Reading an antibody interface on a mostly nonpolar surface, one substitution at a time

The binding site in these notes poses a common problem in antibody design. Much of it is a shallow, greasy surface made of alanine, valine, leucine and proline side chains, which offer shape but few hydrogen bonds. Around that surface sit a few polar and charged groups, along with backbone atoms that can still hydrogen bond. A binder has to cover the first kind of surface closely and satisfy the second. Before reading on from each substitution, try to predict its effect.

The target is a DNA-binding transcriptional regulator of the ArsR family, from Verrucomicrobiae. The binder is an antibody Fv, a heavy-chain and a light-chain variable domain. All structures and binding changes described here are a computational model's predictions; none was observed in an experiment.

Target sequence: MMVELSAFGKALSHPARIAILHFMADKGEVPCLDIVAAVPLSQPACSRHVAELTKVGLLVARPDGNHVFYRLERASLARFCEAMSATLHPKTPLPLASLPTS

Starting antibody, the first template: VH: EVQLVESGGGVVQPGGSLRLSCAASGFTFSDYVMHWVRQAPGKGLEWVSVISVDGYLTYYADSVKGRFSISRDDSKNSLYLQMNSLRTEDTALYYCAKRSHYRDYRRNTLYLALDVWGQGTTVTVSS VL: QSVLTQPPSASGTPGQRVTISCSGSSSIDDGYGINWYQQLPGTAPKLLIYSNNKRPSGVPDRFSGSKSGTSASLAISGLQSEDEADYYCAAILYNSKLVFGGGTKLTVL

The predicted pose of the binder on its target:
């Protein structure tokens, strides 16, 4: 849990990797060149960012000949969001009477 | 026809602001990385800014970083450049440009070029 | 500010072959190659050459490009008066910034 949370945090610590995930959020499986075409990055830089996301399981690679296809692993992203929420929220909820204006 | 039309240029004093617009037509605007490029009178081309297809990732020339903000609205097929804290050296003709991409899957390569340019909109910063 | 160096001017007479150089460091070669843009007087730039040596549709074959190491070259054979223009090389740097050369004004004598 905490090792996975730290690894996901590290993977998300670069704005280029957030942009790649955002591009892929409404996509199915796409070839690597489609990711490269969507961002203003060099192809080697884009490939390194995609590799970092794949390493932690946020993307899944499917080799097919000399091409590689990627998809967003939505379960992994959802698990990361749940882990962050659980880490940051106290287990004892505040009573609504202690929030008088909001 | 594939077309880009810039607007919003004008005359402003130093320290002023302008917002440039670029209307796109004839292609699927949301599929393309977009650029702003400027040209001072009698000078060469100077890259200003770039935006990713989803609008999330932006880069700027050092000369404008912190003062200019690129954005896009895909529902309006429009690219924008918000220019703040303008200086006399920002005086230029401002172009928007579409970055085309061609995929050669056989070679696993991508070709990139600014294939469509607008006619530009003039920004003059003077007292 | 330009990491791509072009001669500021070039000239030739009709029918001649003219070359325009573009030189930079290896840090500019991120795998996308060098593009060339033509700017006729009073007009927007037009893509002339992409990926070092490829012509978009509608560009005459008397325009050609090449690259060797960190140097690129635009060649114009059979020079015509309509070729009088400014010519810019361009590259995407590995830090994702686009850079233009300083431009070369071609005069047709």
């Amino acid at each position: 849990m905490m090792v996975e949370l730290s690894a996901f945090g590290k993977a998300l610590s670069h704005p280029a990797r957030i942009a790649i995930l955002h591009f892929m959020a409404d996509k199915g499986e796409v070839p690597c060149l489609d990711i490269v075409a969507a961002v203003p990055l060099s192809q080697p830089a884009c490939s390194r960012h995609v590799a970092e996301l794949t390493k932690v399981g946020l993307l899944v690679a499917r080799p097919d000949g000399n091409h590689v296809f990627y998809r967003l692993e939505r379960a992994s992203l959802a698990r990361f969001c749940e882990a962050m929420s659980a880490t940051l929220h106290p287990k004892t909820p505040l009573p609504l009477a202690s929030l008088p204006t909001s | 026809e594939v077309q880009l039309v810039e607007s919003g240029g004008g005359v402003v004093q130093p320290g002023g602001s302008l917002r440039l617009s670029c209307a796109a037509s004839g292609f699927t605007f949301s599929d393309y990385v977009m650029h702003w490029v400027r040209q001072a009178p009698g000078k060469g081309l100077e890259w200003v800014s770039v935006i990713s297809v989803d609008g999330y990732l932006t880069y700027y020339a050092d000369s404008v970083k912190g003062r200019f903000s690129i954005s896009r609205d895909d529902s309006k097929n429009s690219l924008y450049l918000q220019m703040n804290s303008l200086r006399t050296e920002d005086t230029a003709l401002y172009y928007c440009a579409k970055r085309s991409h061609y995929r050669d899957y056989r070679r696993n390569t991508l070709y990139l070029a600014l294939d469509v340019w607008g006619q530009g909109t003039t920004v003059t910063v003077s007292s | 500010q330009s990491v791509l160096t072009q001669p500021p001017s070039a000239s030739g007479t009709p029918g001649q072959r003219v070359t325009i150089s573009c030189s930079g460091s290896s840090s500019i070669d991120d795998g996308y190659g060098i593009n060339w843009y033509q700017q006729l007087p009073g007009t927007a730039p037009k893509l002339l050459i992409y990926s070092n040596n490829k012509r978009p549709s509608g560009v005459p074959d008397r325009f050609s490009g090449s690259k060797s190491g960190t140097s690129a070259s635009l060649a114009i054979s059979g020079l015509q008066s309509e070729d009088e223009a400014d010519y810019y090389c361009a590259a995407i740097l590995y830090n994702s910034k686009l850079v233009f050369g300083g431009g070369t004004k071609l005069t047709v004598l």

Binder residues carry the prefix H: or L: for heavy or light chain, and residues without a prefix belong to the target. Numbering simply counts along each chain. In the starting model, H:Leu57 packed against Pro15, Ala16, Ala19, Pro40 and Leu41, while H:Val33, H:Val50 and H:Val53 covered nearby nonpolar surface. H:Arg103 formed a salt bridge with Asp34, and the side chain of H:Arg99 hydrogen bonded to target backbone.

The first variant carried H:D54N, in CDR-H2, and H:D104M, in CDR-H3. H:Asp54 had packed on His22 and hydrogen bonded to it and to the backbone of Phe23; H:Asp104 only grazed Leu33. The variant scored above the starting antibody and became the template. H:Asn54 kept its contacts with His22 and now bonded to the backbone of Ala19, while H:Met104 made no lasting contact. An uncharged amide can evidently serve at position 54, but the pair was changed together, so the predicted gain cannot be assigned to either.

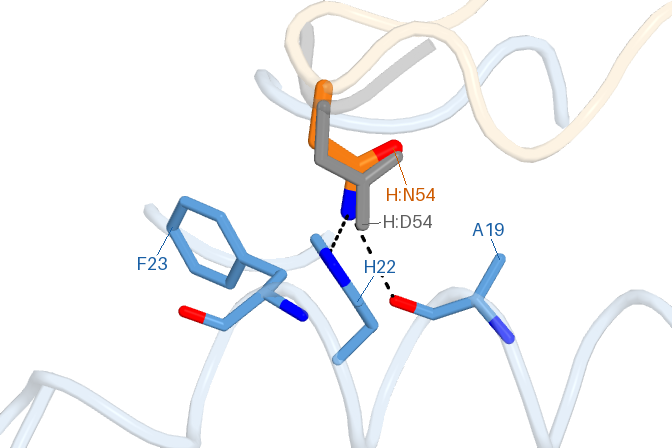
Close-up of H:D54N, with the old side chain in gray, the new one in orange, and target residues Ala19, His22 and Phe23 in blue. Throughout, dashed lines are the polar contacts of just the one model drawn; a bond that most other predictions lack is treated as absent in the text.

The next variant combined H:N54D, which restored the original residue, with H:N108D in CDR-H3. H:Asn54 had the contacts just described. H:Asn108 packed on His67, and its side chain hydrogen bonded to His67 and to the backbone of Asn66. Predicted binding was greatly reduced, and the template stood. The model gave no dependable placement for either new residue. Since H:Asp54 had been tolerated in the starting antibody, the new charge at H:108 is a reasonable suspect, though the pairing leaves this unproven.

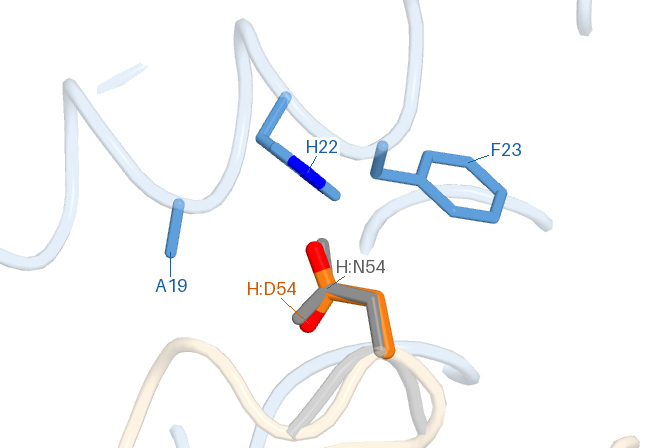
Close-up of H:N54D, laid onto the earlier design's pose, with target residues Ala19, His22 and Phe23.

H:R103F in CDR-H3 was then paired with L:Y94G in CDR-L3. H:Arg103 packed on Leu33 and formed the salt bridge with Asp34; L:Tyr94 had no lasting target contact. The calculation disfavored this variant, and the template was kept. H:Phe103 did pack on Leu33, Asp34 and Ala37, so contact area was not obviously lacking. What it could not supply was a positive charge for Asp34, a likely part of the loss.

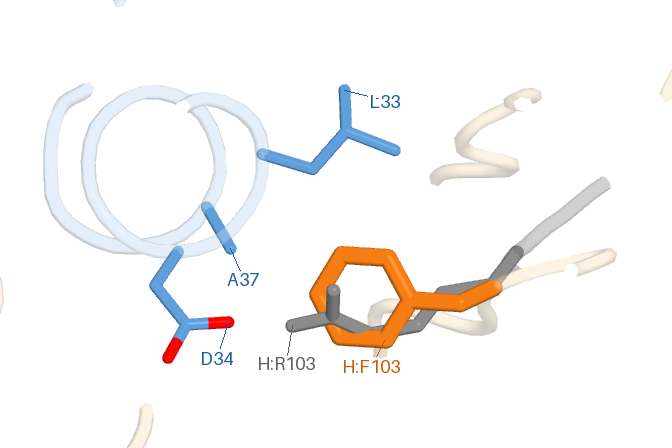
Close-up of H:R103F, with target residues Leu33, Asp34 and Ala37.

H:S52K was a single substitution in CDR-H2. H:Ser52 lay close to Ala38, Val39 and Pro40, touching them only lightly. The variant scored far below the template, which did not change. No reliable position was found for the lysine. A long, charged side chain probably suits this tight, nonpolar neighborhood poorly.

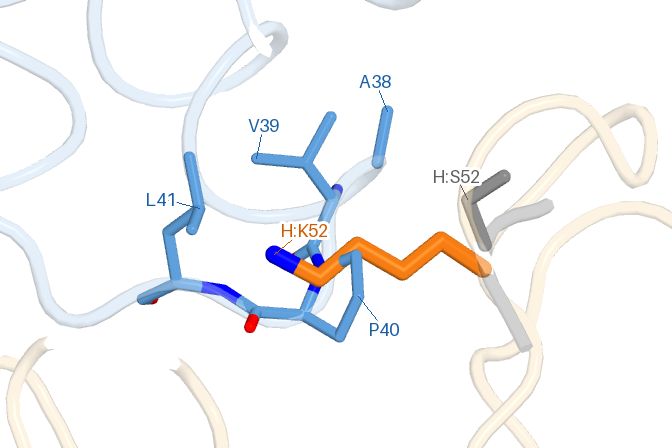
Close-up of H:S52K, laid onto the earlier design's pose, with target residues Ala38, Val39, Pro40 and Leu41.

Two contact residues were shortened together in H:L57S, in CDR-H2, and L:Y32A, in CDR-L1. H:Leu57 packed on Pro15, Ala16, Ala19 and Pro40. L:Tyr32 packed on Ser42 and Gln43 and hydrogen bonded to the backbone of Gln43. A large predicted loss followed, so the template carried on. Neither replacement could be placed with confidence. Both substitutions remove side-chain bulk, and the loss of nonpolar cover at H:57 is a plausible contributor, but the two effects were not separated.

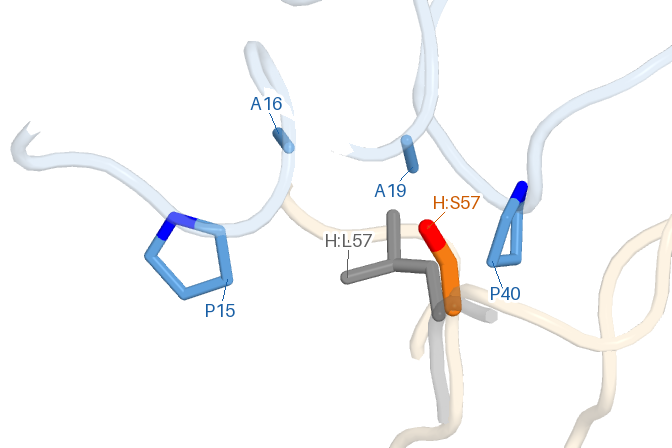
Close-up of H:L57S, laid onto the earlier design's pose, with target residues Pro15, Ala16, Ala19 and Pro40.

Position H:52 was revisited with H:S52N, accompanied by H:R103P. The serine made its light contacts with Ala38, Val39 and Pro40, and the arginine its packing on Leu33 and salt bridge with Asp34. This variant is expected to be a much weaker binder, and it was set aside. The model could not settle either new residue. Proline cannot replace the arginine's charge and also restricts the loop backbone, either of which may have hurt; the share due to H:Asn52 is unknown.

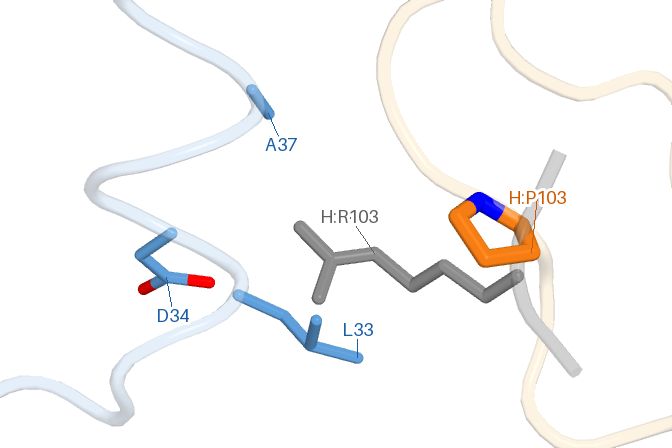
Close-up of H:R103P, laid onto the earlier design's pose, with target residues Leu33, Asp34 and Ala37.

Neighboring CDR-H3 residues changed in H:Y105F and H:R106F. H:Tyr105 packed on His67, and the backbone of H:Arg106 hydrogen bonded to Asn66. The variant scored below the template, which was retained. H:Phe105 now only skimmed His67, and H:Phe106 had no lasting contact. Phenylalanine keeps the aromatic ring but loses tyrosine's hydroxyl, so a ring alone may not hold this edge of the site; the change at H:106 could equally be involved.

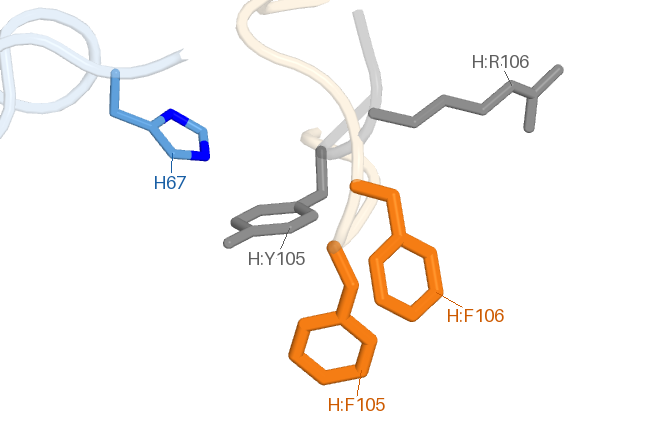
Close-up of H:Y105F and H:R106F, with target residue His67.

H:L57V was tested with L:Y94E. The leucine still packed on Pro15, Ala16, Ala19 and Pro40, while L:Tyr94 made no steady contact with the target. Predicted binding fell sharply, leaving the template in place. Again the new residues had no trustworthy placement. Valine is nonpolar but shorter than leucine, which suggests that reach matters here as well as greasiness, with the caveat that L:Glu94 also brought in a charge.

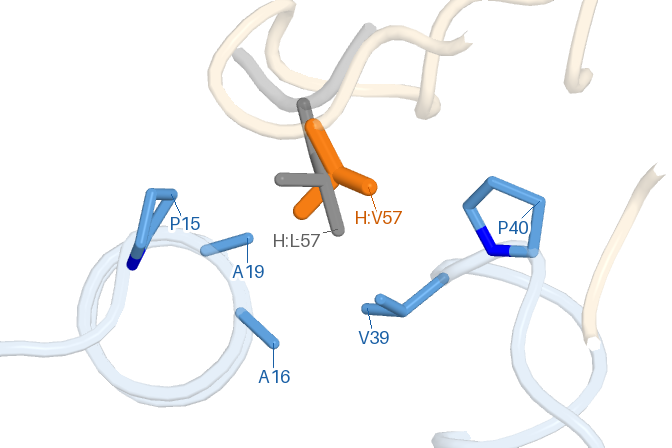
Close-up of H:L57V, with target residues Pro15, Ala16, Ala19, Val39 and Pro40.

H:R103N and H:Y105W came next, both in CDR-H3. H:Arg103 held Leu33 and Asp34, and H:Tyr105 packed on His67. The calculation strongly disfavored the pair, and the template remained. Neither residue could be positioned reliably. Asparagine is polar but uncharged, so it cannot form the salt bridge with Asp34; the larger tryptophan may have added a problem of its own.

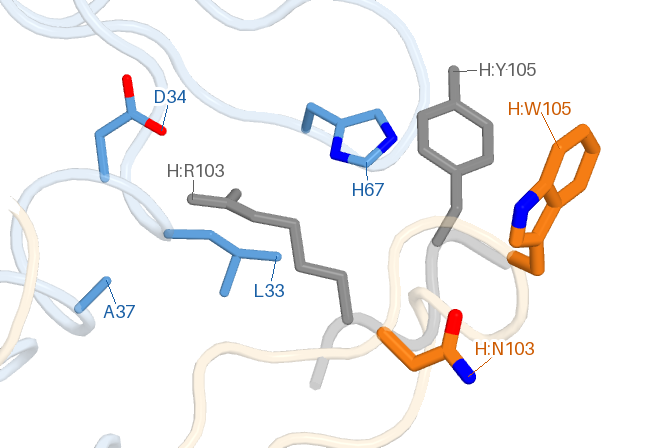
Close-up of H:Y105W and H:R103N, laid onto the earlier design's pose, with target residues Leu33, Asp34, Ala37 and His67.

H:L112Y, near the end of CDR-H3, was made alone. H:Leu112 barely reached Leu41. The variant scored above the template and replaced it. H:Tyr112 packed on both Pro40 and Leu41, even as H:Arg99 lost a hydrogen bond to the backbone of Ala37 and H:Asn108 lost one to the backbone of Asn66. The broad aromatic ring probably covers this nonpolar patch better, and here the predicted gain belongs to one substitution.

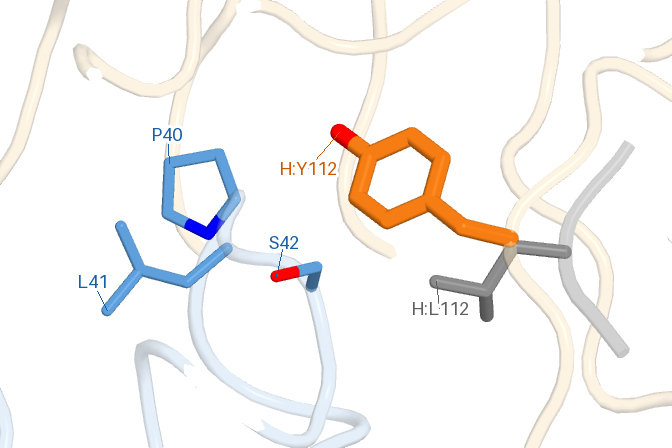
Close-up of H:L112Y, with target residues Pro40, Leu41 and Ser42.

H:N108E was also a single substitution. In the new template, the backbone of H:Asn108 hydrogen bonded to Gln43 and its side chain to His67. The result was a predicted loss, and the template was unchanged. H:Glu108 made no lasting target contact, and H:Tyr105 also stopped packing on His67. The longer, negatively charged side chain seems a poor substitute for the compact, neutral amide.

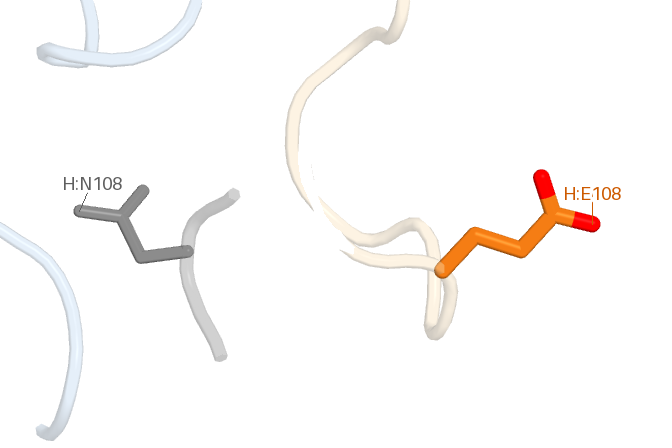
Close-up of H:N108E, with the old binder laid onto the new pose; no target residue is close enough to be drawn.

H:Y59L, in CDR-H2, was joined by H:Y112M. Both tyrosines packed on Pro40 and Leu41. The variant is expected to be a far weaker binder, so the template held. H:Leu59 just brushed Pro40, and H:Met112 shifted to slight contact with Val36 and Ala37. Removing two aromatic rings from the same patch likely cost cover, although some hydrogen bonds appeared elsewhere.

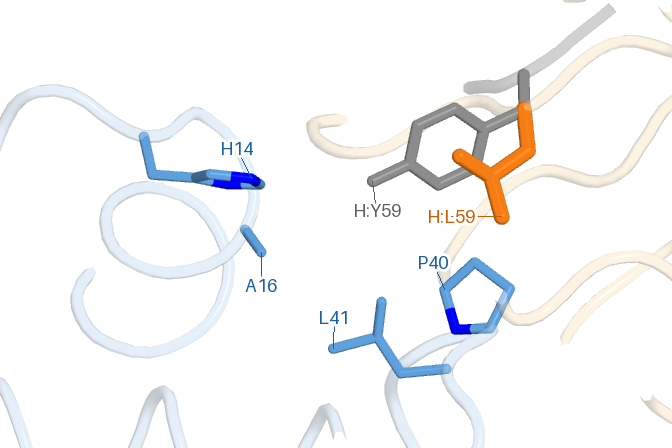
Close-up of H:Y59L, with target residues His14, Ala16, Pro40 and Leu41.

The same heavy-chain position took a larger ring in H:Y59W, alongside L:I92T in CDR-L3. H:Tyr59 packed on Pro40 and Leu41; L:Ile92 lightly touched Ser42. Scoring far below the template, the variant was not adopted. H:Trp59 kept Pro40 but not Leu41, and L:Thr92 had no steady contact. Tryptophan's extra size may fit less well, yet several new contacts formed elsewhere, and the contacts do not account for so large a drop.

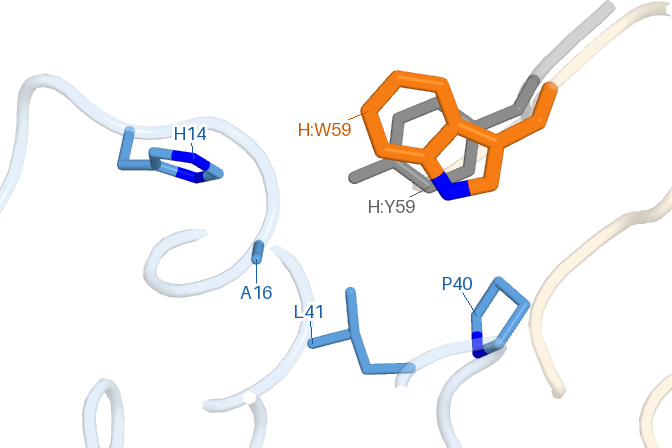
Close-up of H:Y59W, with target residues His14, Ala16, Pro40 and Leu41.

H:N54R was combined with H:R99F. H:Asn54 bonded to His22 and the backbone of Ala19, while the side chain of H:Arg99, in CDR-H3, hydrogen bonded to the backbone of Val36, Val39 and Leu41. Predicted binding was much reduced, and the template stayed. H:Arg54 gained a salt bridge with Asp26 but lay near the like charge of Lys27. H:Phe99 made no lasting contact, and an aromatic ring cannot replace arginine's hydrogen bonds, a probable cost beside any at H:54.

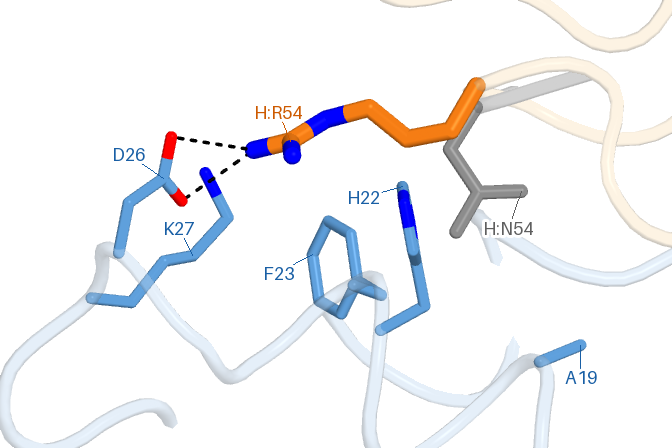
Close-up of H:N54R, with target residues Ala19, His22, Phe23, Asp26 and Lys27.

H:R99V was paired with L:S96H, in CDR-L3. H:Arg99 had the same three backbone partners, and L:Ser96 lightly touched Pro40 and Leu41. The variant scored below the template and was dropped. H:Val99 had no steady contact, whereas L:His96 packed on Leu41. Losing the arginine's hydrogen bonds is the likelier cost, since the light-chain residue gained contact.

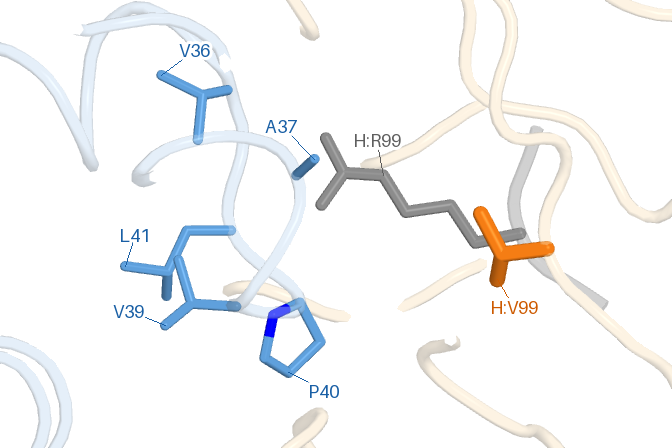
Close-up of H:R99V, with target residues Val36, Ala37, Val39, Pro40 and Leu41.

H:R99K, made alone, asked whether positive charge is enough at a residue that bonded to the backbone of Val36, Val39 and Leu41. A large predicted loss was the answer, and the template was kept. H:Lys99 bonded only to the backbone of Ala37. Lysine has fewer hydrogen-bonding groups than arginine, which may explain part of the fall. The contacts do not show why it fared worse than the valine variant, which made no such bond.

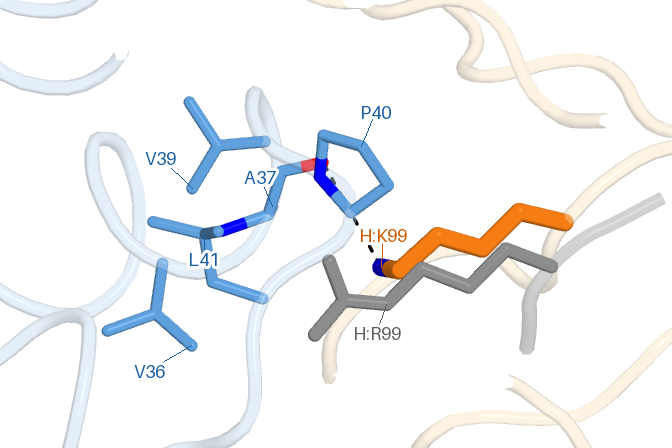
Close-up of H:R99K, with target residues Val36, Ala37, Val39, Pro40 and Leu41.

H:Y56L, in CDR-H2, was introduced with L:Y32N, in CDR-L1. H:Tyr56 packed on His22. L:Tyr32 packed on Ser42 and Pro44 and hydrogen bonded to Ser42. The calculation favored this variant, which became the template. H:Leu56 packed on Ala19 as well as His22; L:Asn32 had no lasting contact, but L:Asp30 now packed on and hydrogen bonded to Ser42. Leucine's nonpolar side chain suits Ala19, and L:Asp30 may make up for the lost tyrosine. Which change mattered more is unresolved.

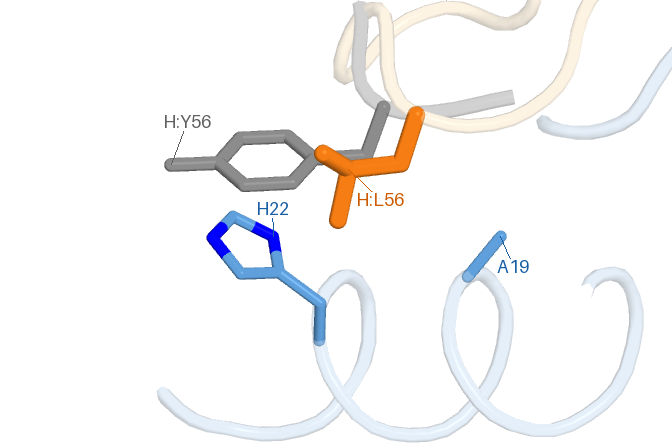
Close-up of H:Y56L, with target residues Ala19 and His22.

This last template is the overall best. It carries H:D54N, H:Y56L, H:D104M, H:L112Y and L:Y32N, and it is predicted to bind far better than the starting antibody.

Final antibody: VH: EVQLVESGGGVVQPGGSLRLSCAASGFTFSDYVMHWVRQAPGKGLEWVSVISVNGLLTYYADSVKGRFSISRDDSKNSLYLQMNSLRTEDTALYYCAKRSHYRMYRRNTLYYALDVWGQGTTVTVSS VL: QSVLTQPPSASGTPGQRVTISCSGSSSIDDGNGINWYQQLPGTAPKLLIYSNNKRPSGVPDRFSGSKSGTSASLAISGLQSEDEADYYCAAILYNSKLVFGGGTKLTVL

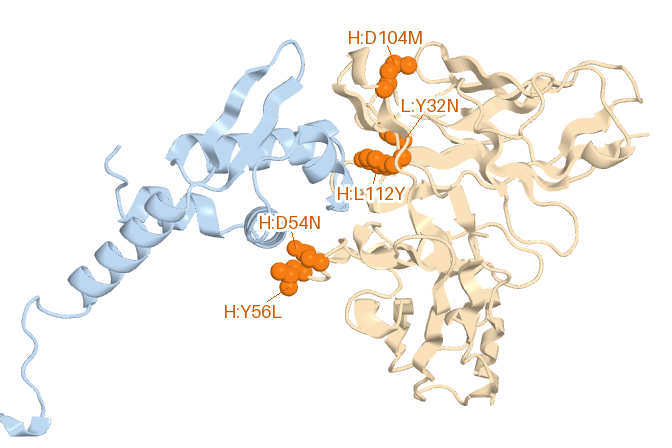
The whole final complex, with the target in pale blue, the binder in pale orange, and the side chains that differ from the start as orange spheres.

What does this target want from a binder? The predictions favor close nonpolar cover over Pro15, Ala16, Ala19 and Pro40, with leucine at H:57; serine and valine there both came with large losses, each alongside a light-chain change. They favor tyrosine at H:59 and H:112 over Pro40 and Leu41. The gain at H:112 was isolated, while the case for H:59 rests on paired changes. H:52 is best kept small: lysine alone was heavily disfavored, and asparagine failed in company.

Polar positions need particular groups. Arginine is favored at H:99, where lysine alone did badly, and at H:103, facing Asp34, where phenylalanine, proline and asparagine all came with losses in paired variants. Asparagine is favored at H:108, near Gln43, Asn66 and His67; glutamate alone was worse. At H:54 asparagine looks better than aspartate or arginine, and at H:105 tyrosine looks better than phenylalanine or tryptophan, though none of these comparisons was isolated. Leucine at H:56 and asparagine at L:32 are supported only as a pair. The predictions advise against adding charge beside the nonpolar surface, trimming the side chains that cover it, or assuming that a similar residue will make the same hydrogen bonds.